Nanobody design against the flagellar secretion chaperone FliS

Target, FliS from a Gammaproteobacteria bacterium: MSALALKAYRNTALDSRCEDSSKRDLVIMMYDAAIDAIRIAREHALRQERRAVNASTTRALSILSGLRETLDVEKGGSVAAHLNDFYQFLMRRLVRAGASSSTEDLAECQDLLGQVREAWAAIAPQTVGEVNRRMFVVHS

Starting binder, a 116-residue nanobody: EVQLQASGGGLVQAGGSLRLSCAASRSKSVVYSRGWYRQAPGKQRELVASIKLRYTKDYPDSVKGRFAISRDNAENTVYLQMNSLKPEDTAVYYCNTELLLAGEFWGQGTQVTVSS

Folding the sequences together gives this model.
Amino acid sequence: MSALALKAYRNTALDSRCEDSSKRDLVIMMYDAAIDAIRIAREHALRQERRAVNASTTRALSILSGLRETLDVEKGGSVAAHLNDFYQFLMRRLVRAGASSSTEDLAECQDLLGQVREAWAAIAPQTVGEVNRRMFVVHS
Amino acid sequence: EVQLQASGGGLVQAGGSLRLSCAASRSKSVVYSRGWYRQAPGKQRELVASIKLRYTKDYPDSVKGRFAISRDNAENTVYLQMNSLKPEDTAVYYCNTELLLAGEFWGQGTQVTVSS
């Protein structure tokens, strides 16, 4: 799921011309996949299944790394820079939370990512197109 | 969309202290930064303290060691503790909140006057 979603996300950013809403929707799908991976990590942490916590946390980190890779920090202005900082911050916290199998710290990561996910969902359609064009790397 | 209420300003003697508070309404997105700025008459607004992503604090050299920013997440409030105040700290102090994906918001200022 996460690897396929990441590939689809990057390809959409490269080739989309009139699917600005689909890029936002793809970002939301990636957020949902990362949130689900953290939820699964929390369930494994409750069962003291350390290897499964690490596996689920690594999946979430891969998704976040993919989100970061698609940002154009130079052209996306402060929004792209702030998102990059947020993903970096969240990845650092997630590494520590996974290593300690801390259900509380995993829940914080899940909550923070959920809040930003809702912000993406709340963006008006005309604003989504502008955000996508400015914030994401374009290969053409 | 975020309403900010700054308070705690007033008149204080040089060398004294004040604590400013900035209560924020609930936001729909993650707070990227909360900060304090000040503007003296005829001068540009300048950063005094910021806290980014809950933990990363920053201060200009002019207040470093004298001012401290802190937060209370339970009440959505940030504070500015100002110690060893000087007449040059006299200004209107503004709080600011930056949200991920939702922009920047400012409170009404609170006057701080430091007399000699």

The site is a mostly helical surface of FliS. It includes polar His82 and Asp85, aromatic Phe86 and Phe89, and a largely nonpolar stretch formed by Leu83, Leu112, Val116, Ala119 and Trp120. The starting binder meets it with Val30 and Tyr32 from CDR1, Leu53, Arg54 and Tyr55 from CDR2, and Glu98, Leu100 and Leu101 from CDR3. Numbering is sequential along each chain and follows no antibody scheme.

Every structure and binding effect described here is predicted by computation, not measured. Each trial edits the best design so far, called the parent, and is compared with it.

Trial 1. Assuming the binder acquires Ser29Asn and Leu101Phe, the complex is predicted to be less stable. Position 29 gives up a faint touch on target Gln115 and Ala119. The larger Phe101 reaches target Val79, Ile123 and Val131 but leaves Leu83. The binder shifts, and its Arg54 loses a salt bridge to target Glu108, so the ring's extra reach may come at a cost elsewhere. The parent stays.

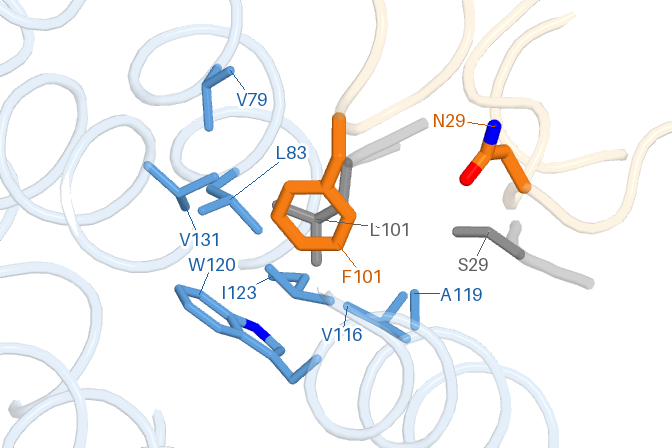
Leu101Phe and Ser29Asn with target Val79, Leu83, Trp120 and Ile123; old side chains are gray, new ones orange and target residues blue. Only one of the repeated predictions is pictured each time, with dashes for its possible hydrogen bonds; some don't hold up in repeat predictions, and the text doesn't count them.

Trial 2. From what the model says, combining Ser29His, Val30Ser, Tyr32Asn and Glu98Ser likely weakens binding greatly. The variant has no reliable placement on FliS. In the parent, Val30 lies against target Phe86, Leu112, Gln115 and Val116, while Tyr32 covers His82 and hydrogen-bonds to Asp85. Small polar replacements plausibly leave both surfaces exposed. The edits are dropped.

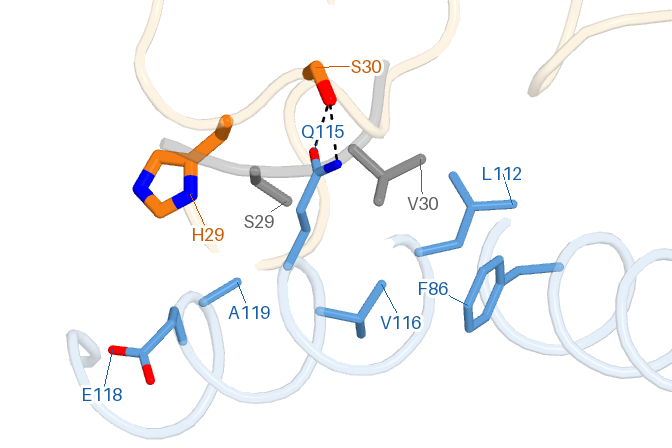
Val30Ser and Ser29His with target Phe86, Leu112, Gln115 and Val116.

Trial 3. Predicted affinity for the Ser29Thr, Tyr32Phe, Leu53Ile and Tyr55Asn variant falls sharply, and its position on the target is uncertain. Phe32 lacks the hydroxyl that bonds to target Asp85, and the edits at 53 and 55 reshape side chains that rest on target Phe89. Any of these could matter, and none is kept.

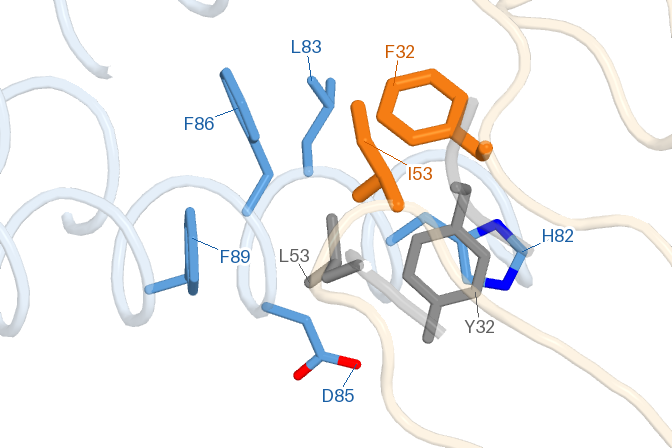
Tyr32Phe and Leu53Ile with target His82, Asp85, Phe86 and Phe89.

Trial 4. Think of Arg54His with Leu101Met as a predicted upgrade to binding. Position 54 trades its salt bridge with target Glu108 for a hydrogen bond to Asp85 and contact with Phe89. Flexible Met101 keeps leucine's partners, target Leu83, Ala119 and Trp120. As the binder shifts, its Lys52 forms a salt bridge with Asp85, and its Tyr32 gains a hydrogen bond to the backbone of target Phe86. This cluster of polar bonds may explain the gain, though neither edit is tested alone. The variant becomes the parent.

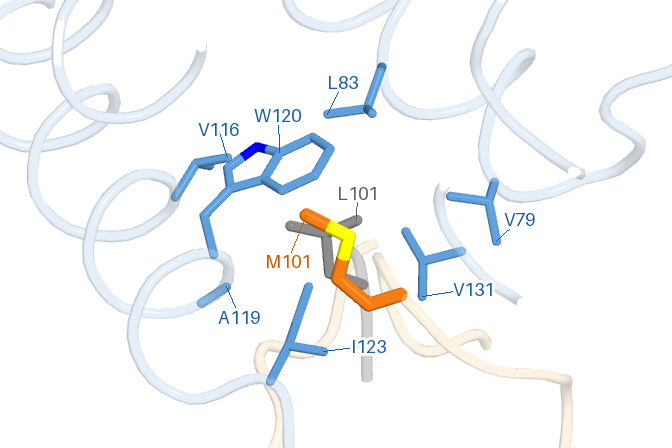
Leu101Met with target Leu83, Ala119, Trp120 and Ile123.

Trial 5. With Leu53Phe and His54Asn, the binder is expected to hold the target less tightly. Position 53 moves from target Leu112 onto Phe86 and Phe89. Asn54 still meets Phe89 but makes no hydrogen bond to Asp85, and in the shifted complex binder Tyr32 loses its backbone bond. New aromatic packing apparently does not repay the lost polar bonds, and the parent stands.

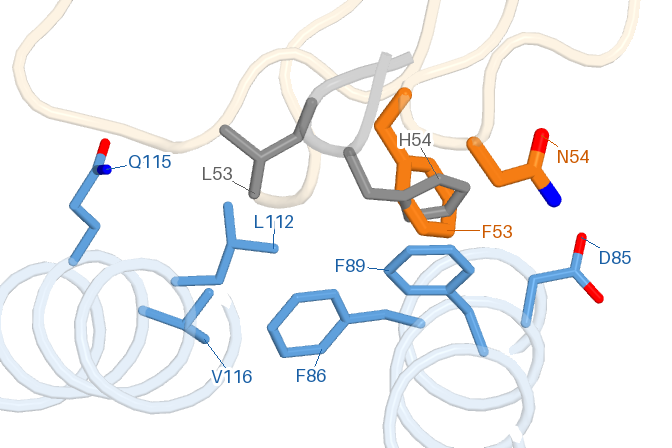
Leu53Phe and His54Asn with target Asp85, Phe86, Phe89 and Leu112.

Trial 6. Tyr32Ser with Met101Phe is flagged for a predicted affinity loss. Ser32 retains only contact with target His82, presumably being too short for tyrosine's hydrogen bonds to Asp85 and Phe86. Phe101 again leaves target Leu83 and extends to Val79, Ile123 and Val131, again without a net benefit. Both edits are discarded.

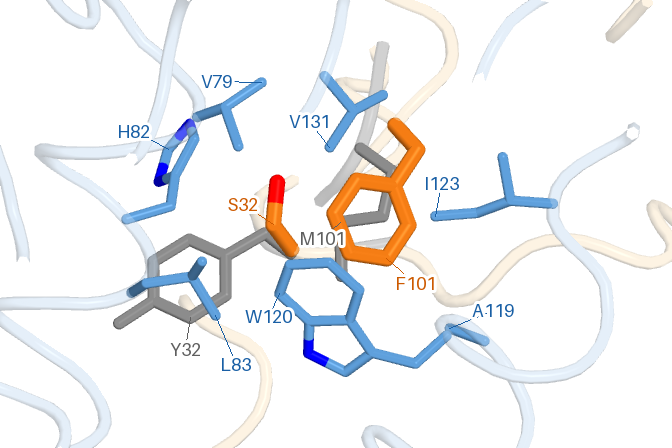
Met101Phe and Tyr32Ser with target Val79, His82, Leu83 and Trp120.

Trial 7. Assuming the binder takes on Glu98Ser, Leu99Pro, Leu100Ile and Ala102Gly, the modelled complex is more stable. Ile100 adds target Leu83 to the Val116 contact that leucine made. Pro99 preserves a backbone hydrogen bond to target His82 and may stiffen CDR3. Ser98 gives up glutamate's hydrogen bond to His82, and Gly102 only grazes target Val79. Better nonpolar fit and a firmer loop are plausible causes, but the four edits cannot be separated. All are carried forward.

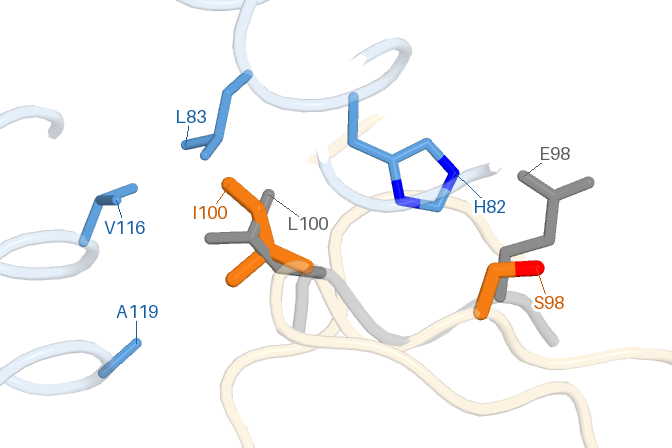
Leu100Ile and Glu98Ser with target His82, Leu83, Val116 and Ala119.

Trial 8. According to the model, His54Asp, Ser98Glu, Pro99Gly and Ile100Leu together likely diminish binding by a wide margin. Asp54 loses the hydrogen bond to target Asp85 and may be repelled by its like charge, while binder Tyr32 lets go of target Phe86. Leu100 touches more of the target, adding His82 and Phe86, and Gly99 keeps the backbone bond, but that is not enough. The parent is unchanged.

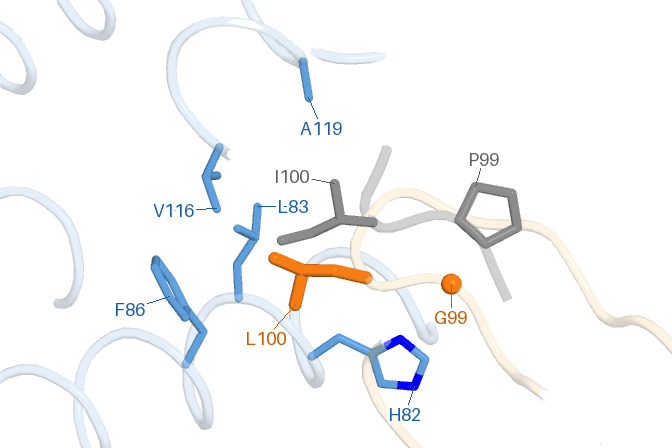
Ile100Leu and Pro99Gly with target His82, Leu83, Phe86 and Val116.

Trial 9. Predicted affinity for the Leu53Ile and His54Asp variant goes down steeply. Ile53 leaves target Leu112 for Phe86 and Phe89. Asp54 again fails to bond to target Asp85, and binder Tyr32 again loses Phe86. With CDR3 unedited this time, suspicion falls on the acid at 54. Neither edit is retained.

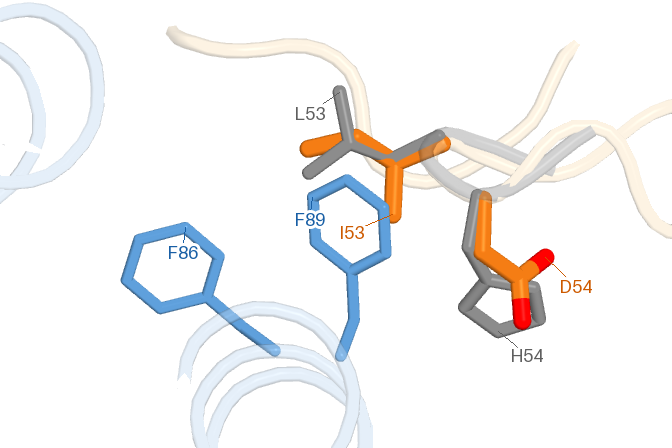
His54Asp and Leu53Ile with target Phe86 and Phe89, the old binder laid onto the new pose.

Trial 10. Think of Tyr32Asp, Lys52Ile, Pro99Phe and Ile100Tyr as a major downgrade to predicted binding. The model cannot settle on a complex. Binder Asp32 would bring negative charge toward target Asp85 just as Ile52 removes the salt bridge to it, and two new rings could crowd CDR3. The set is dropped.

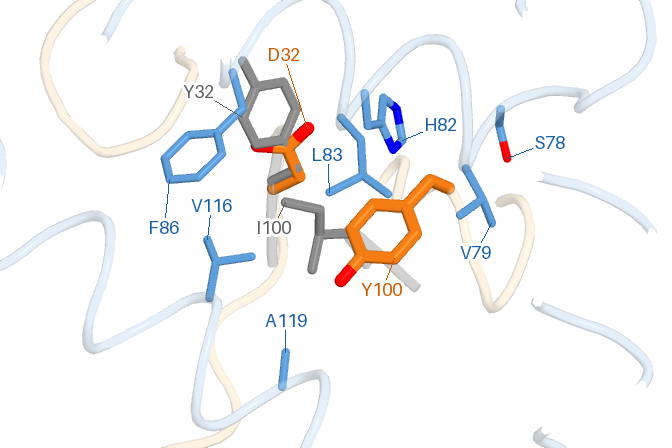
Ile100Tyr and Tyr32Asp, laid onto the parent's pose, with target His82, Leu83, Phe86 and Val116.

Trial 11. With Tyr32Asp, Leu53Pro, Thr56Phe and Pro99Thr, the binder may well bind far less avidly, the prediction giving no dependable arrangement. Lys52 is intact here, but the binder still lacks the tyrosine that spans target His82, Asp85 and Phe86. Pro53 could also bend CDR2 away from target Leu112. The parent stays.

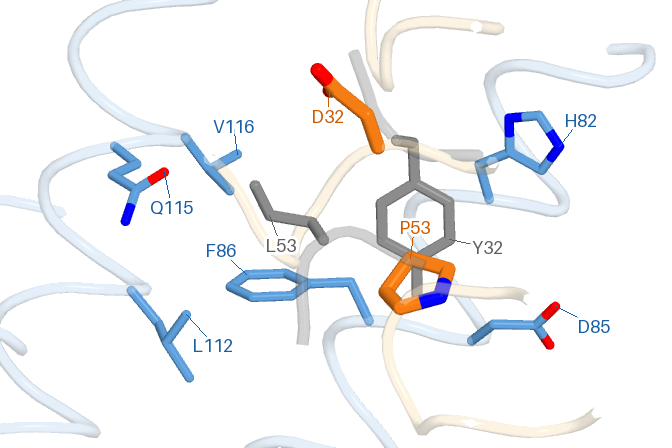
Tyr32Asp and Leu53Pro with target His82, Asp85, Phe86 and Leu112.

Trial 12. The flag on Tyr32Lys, Leu53Asp, Pro99Ser and Met101Thr is a large predicted affinity loss. No trustworthy binding mode emerges. Lys32 could in principle pair with target Asp85, but it has no ring to pack with. Asp53 and Thr101 put polar groups where the parent meets nonpolar target Leu112, Trp120 and Ile123. None is carried forward.

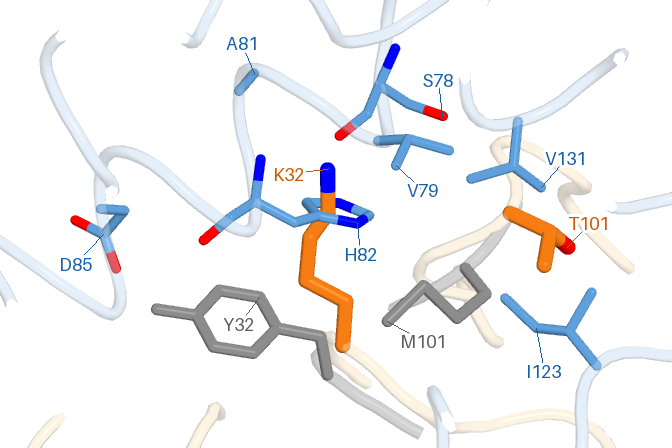
Tyr32Lys and Met101Thr, laid onto the parent's pose, with target His82, Asp85, Ile123 and Val131.

Trial 13. If the binder acquires Leu53Thr and Met101Tyr, the complex is expected to be much less stable, and its geometry is left in doubt. Thr53 offers target Leu112 less nonpolar surface. Tyr101 brings a rigid ring and a hydroxyl to where methionine fits against target Ala119, Trp120 and Ile123. Either could be responsible, and both are set aside.

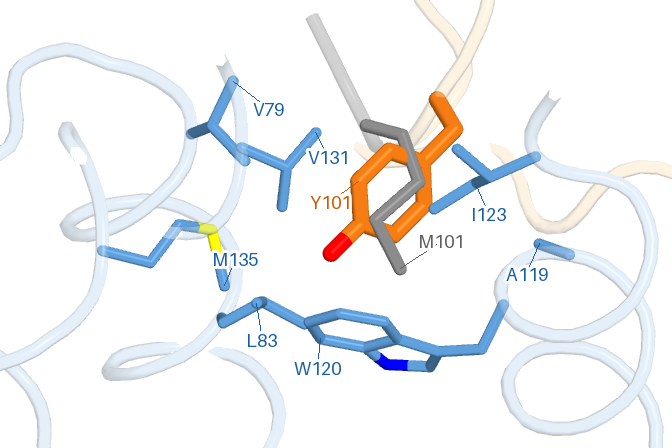
Met101Tyr with target Val79, Ala119, Trp120 and Ile123.

Trial 14. From what the model says, His54Asp with Ile100Leu likely reduces binding severely. Leu100 again adds target His82 and Phe86 to its contacts. But the binder shifts, position 54 loses target Asp85 and Leu112, and binder Tyr32 parts from Phe86. The same losses recur with each Asp54 variant, which suggests that extra packing cannot make up for them. The parent stands.

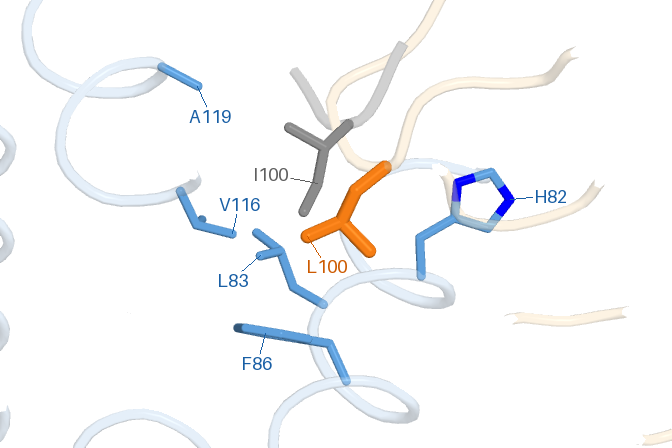
Ile100Leu with target His82, Leu83, Phe86 and Val116.

Trial 15. Predicted affinity for the Val30Leu and Tyr55Gly variant goes up. Val30 reaches only target Ala119, whereas the longer Leu30 also lies against Gln115 and Val116. Position 55 makes no lasting contact before or after, and binder His54 loses target Leu112 but keeps its hydrogen bond. Fuller packing at 30 is the visible explanation, although glycine's effect on CDR2 may contribute. This variant becomes the parent.

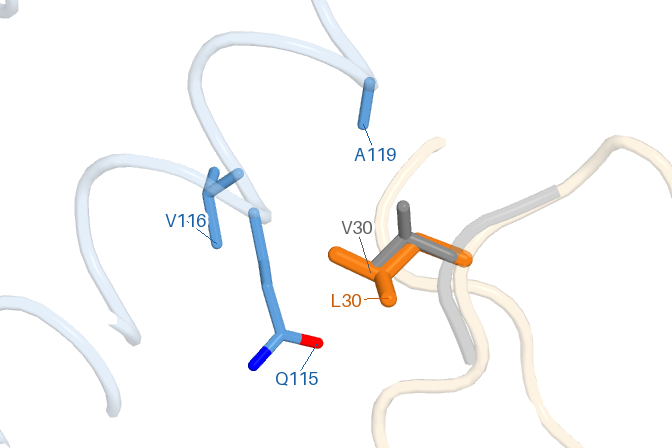
Val30Leu with target Gln115, Val116 and Ala119.

Trial 16. Think of Leu30Val, His54Gly, Ser98Glu and Met101Leu as a steep downgrade in the prediction. Val30 falls short of target Val116. Gly54 has no side chain to bond to target Asp85, and binder Tyr32 once more loses Phe86. Glu98 regains its hydrogen bond to target His82 and Leu101 adds Leu83, but these gains appear too small to compensate. The edits are dropped.

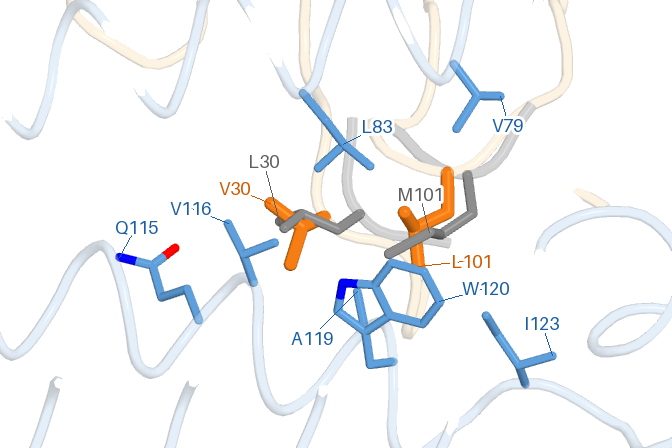
Met101Leu and Leu30Val with target Leu83, Gln115, Val116 and Trp120.

The best design overall comes from trial 15. It carries Val30Leu, Arg54His, Tyr55Gly, Glu98Ser, Leu99Pro, Leu100Ile, Leu101Met and Ala102Gly. It is predicted to bind far better than the starting nanobody, and its interface is modelled with confidence.

Its sequence: EVQLQASGGGLVQAGGSLRLSCAASRSKSLVYSRGWYRQAPGKQRELVASIKLHGTKDYPDSVKGRFAISRDNAENTVYLQMNSLKPEDTAVYYCNTSPIMGGEFWGQGTQVTVSS

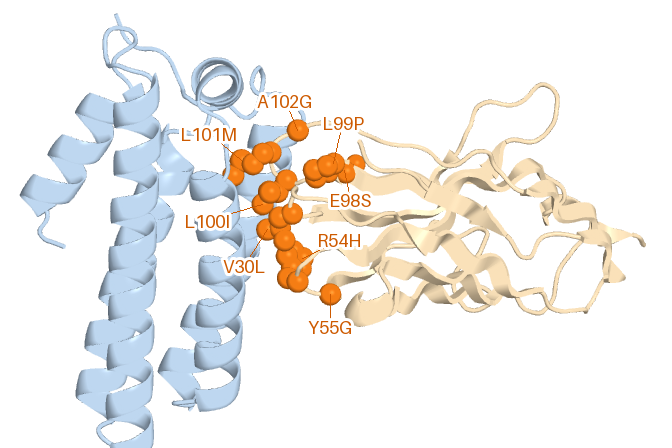
The whole final complex, with the target pale blue, the binder pale orange and side chains that differ from the start as orange spheres.

The predictions favor a binder that surrounds target Asp85 with polar partners: Tyr32 and His54 for hydrogen bonds, and Lys52 for a salt bridge. Tyr32 also packs against target His82 and Phe86 and bonds to the Phe86 backbone, a bond that disappears in every variant replacing His54. Around this center, they favor nonpolar, nonaromatic side chains: Leu30 on target Gln115, Val116 and Ala119, Leu53 on Leu112, Ile100 on Leu83 and Val116, and Met101 on Ala119, Trp120 and Ile123. Binder Pro99 and Ile100 hold target His82 through their backbone, while positions 55, 98 and 102 can be small.

The predictions disfavor replacing binder Tyr32 or His54, especially with an acid near target Asp85, along with rings at 101 and polar side chains at 30 or 53. Every trial combines edits, so these preferences are inferences, best supported where the same pattern recurs.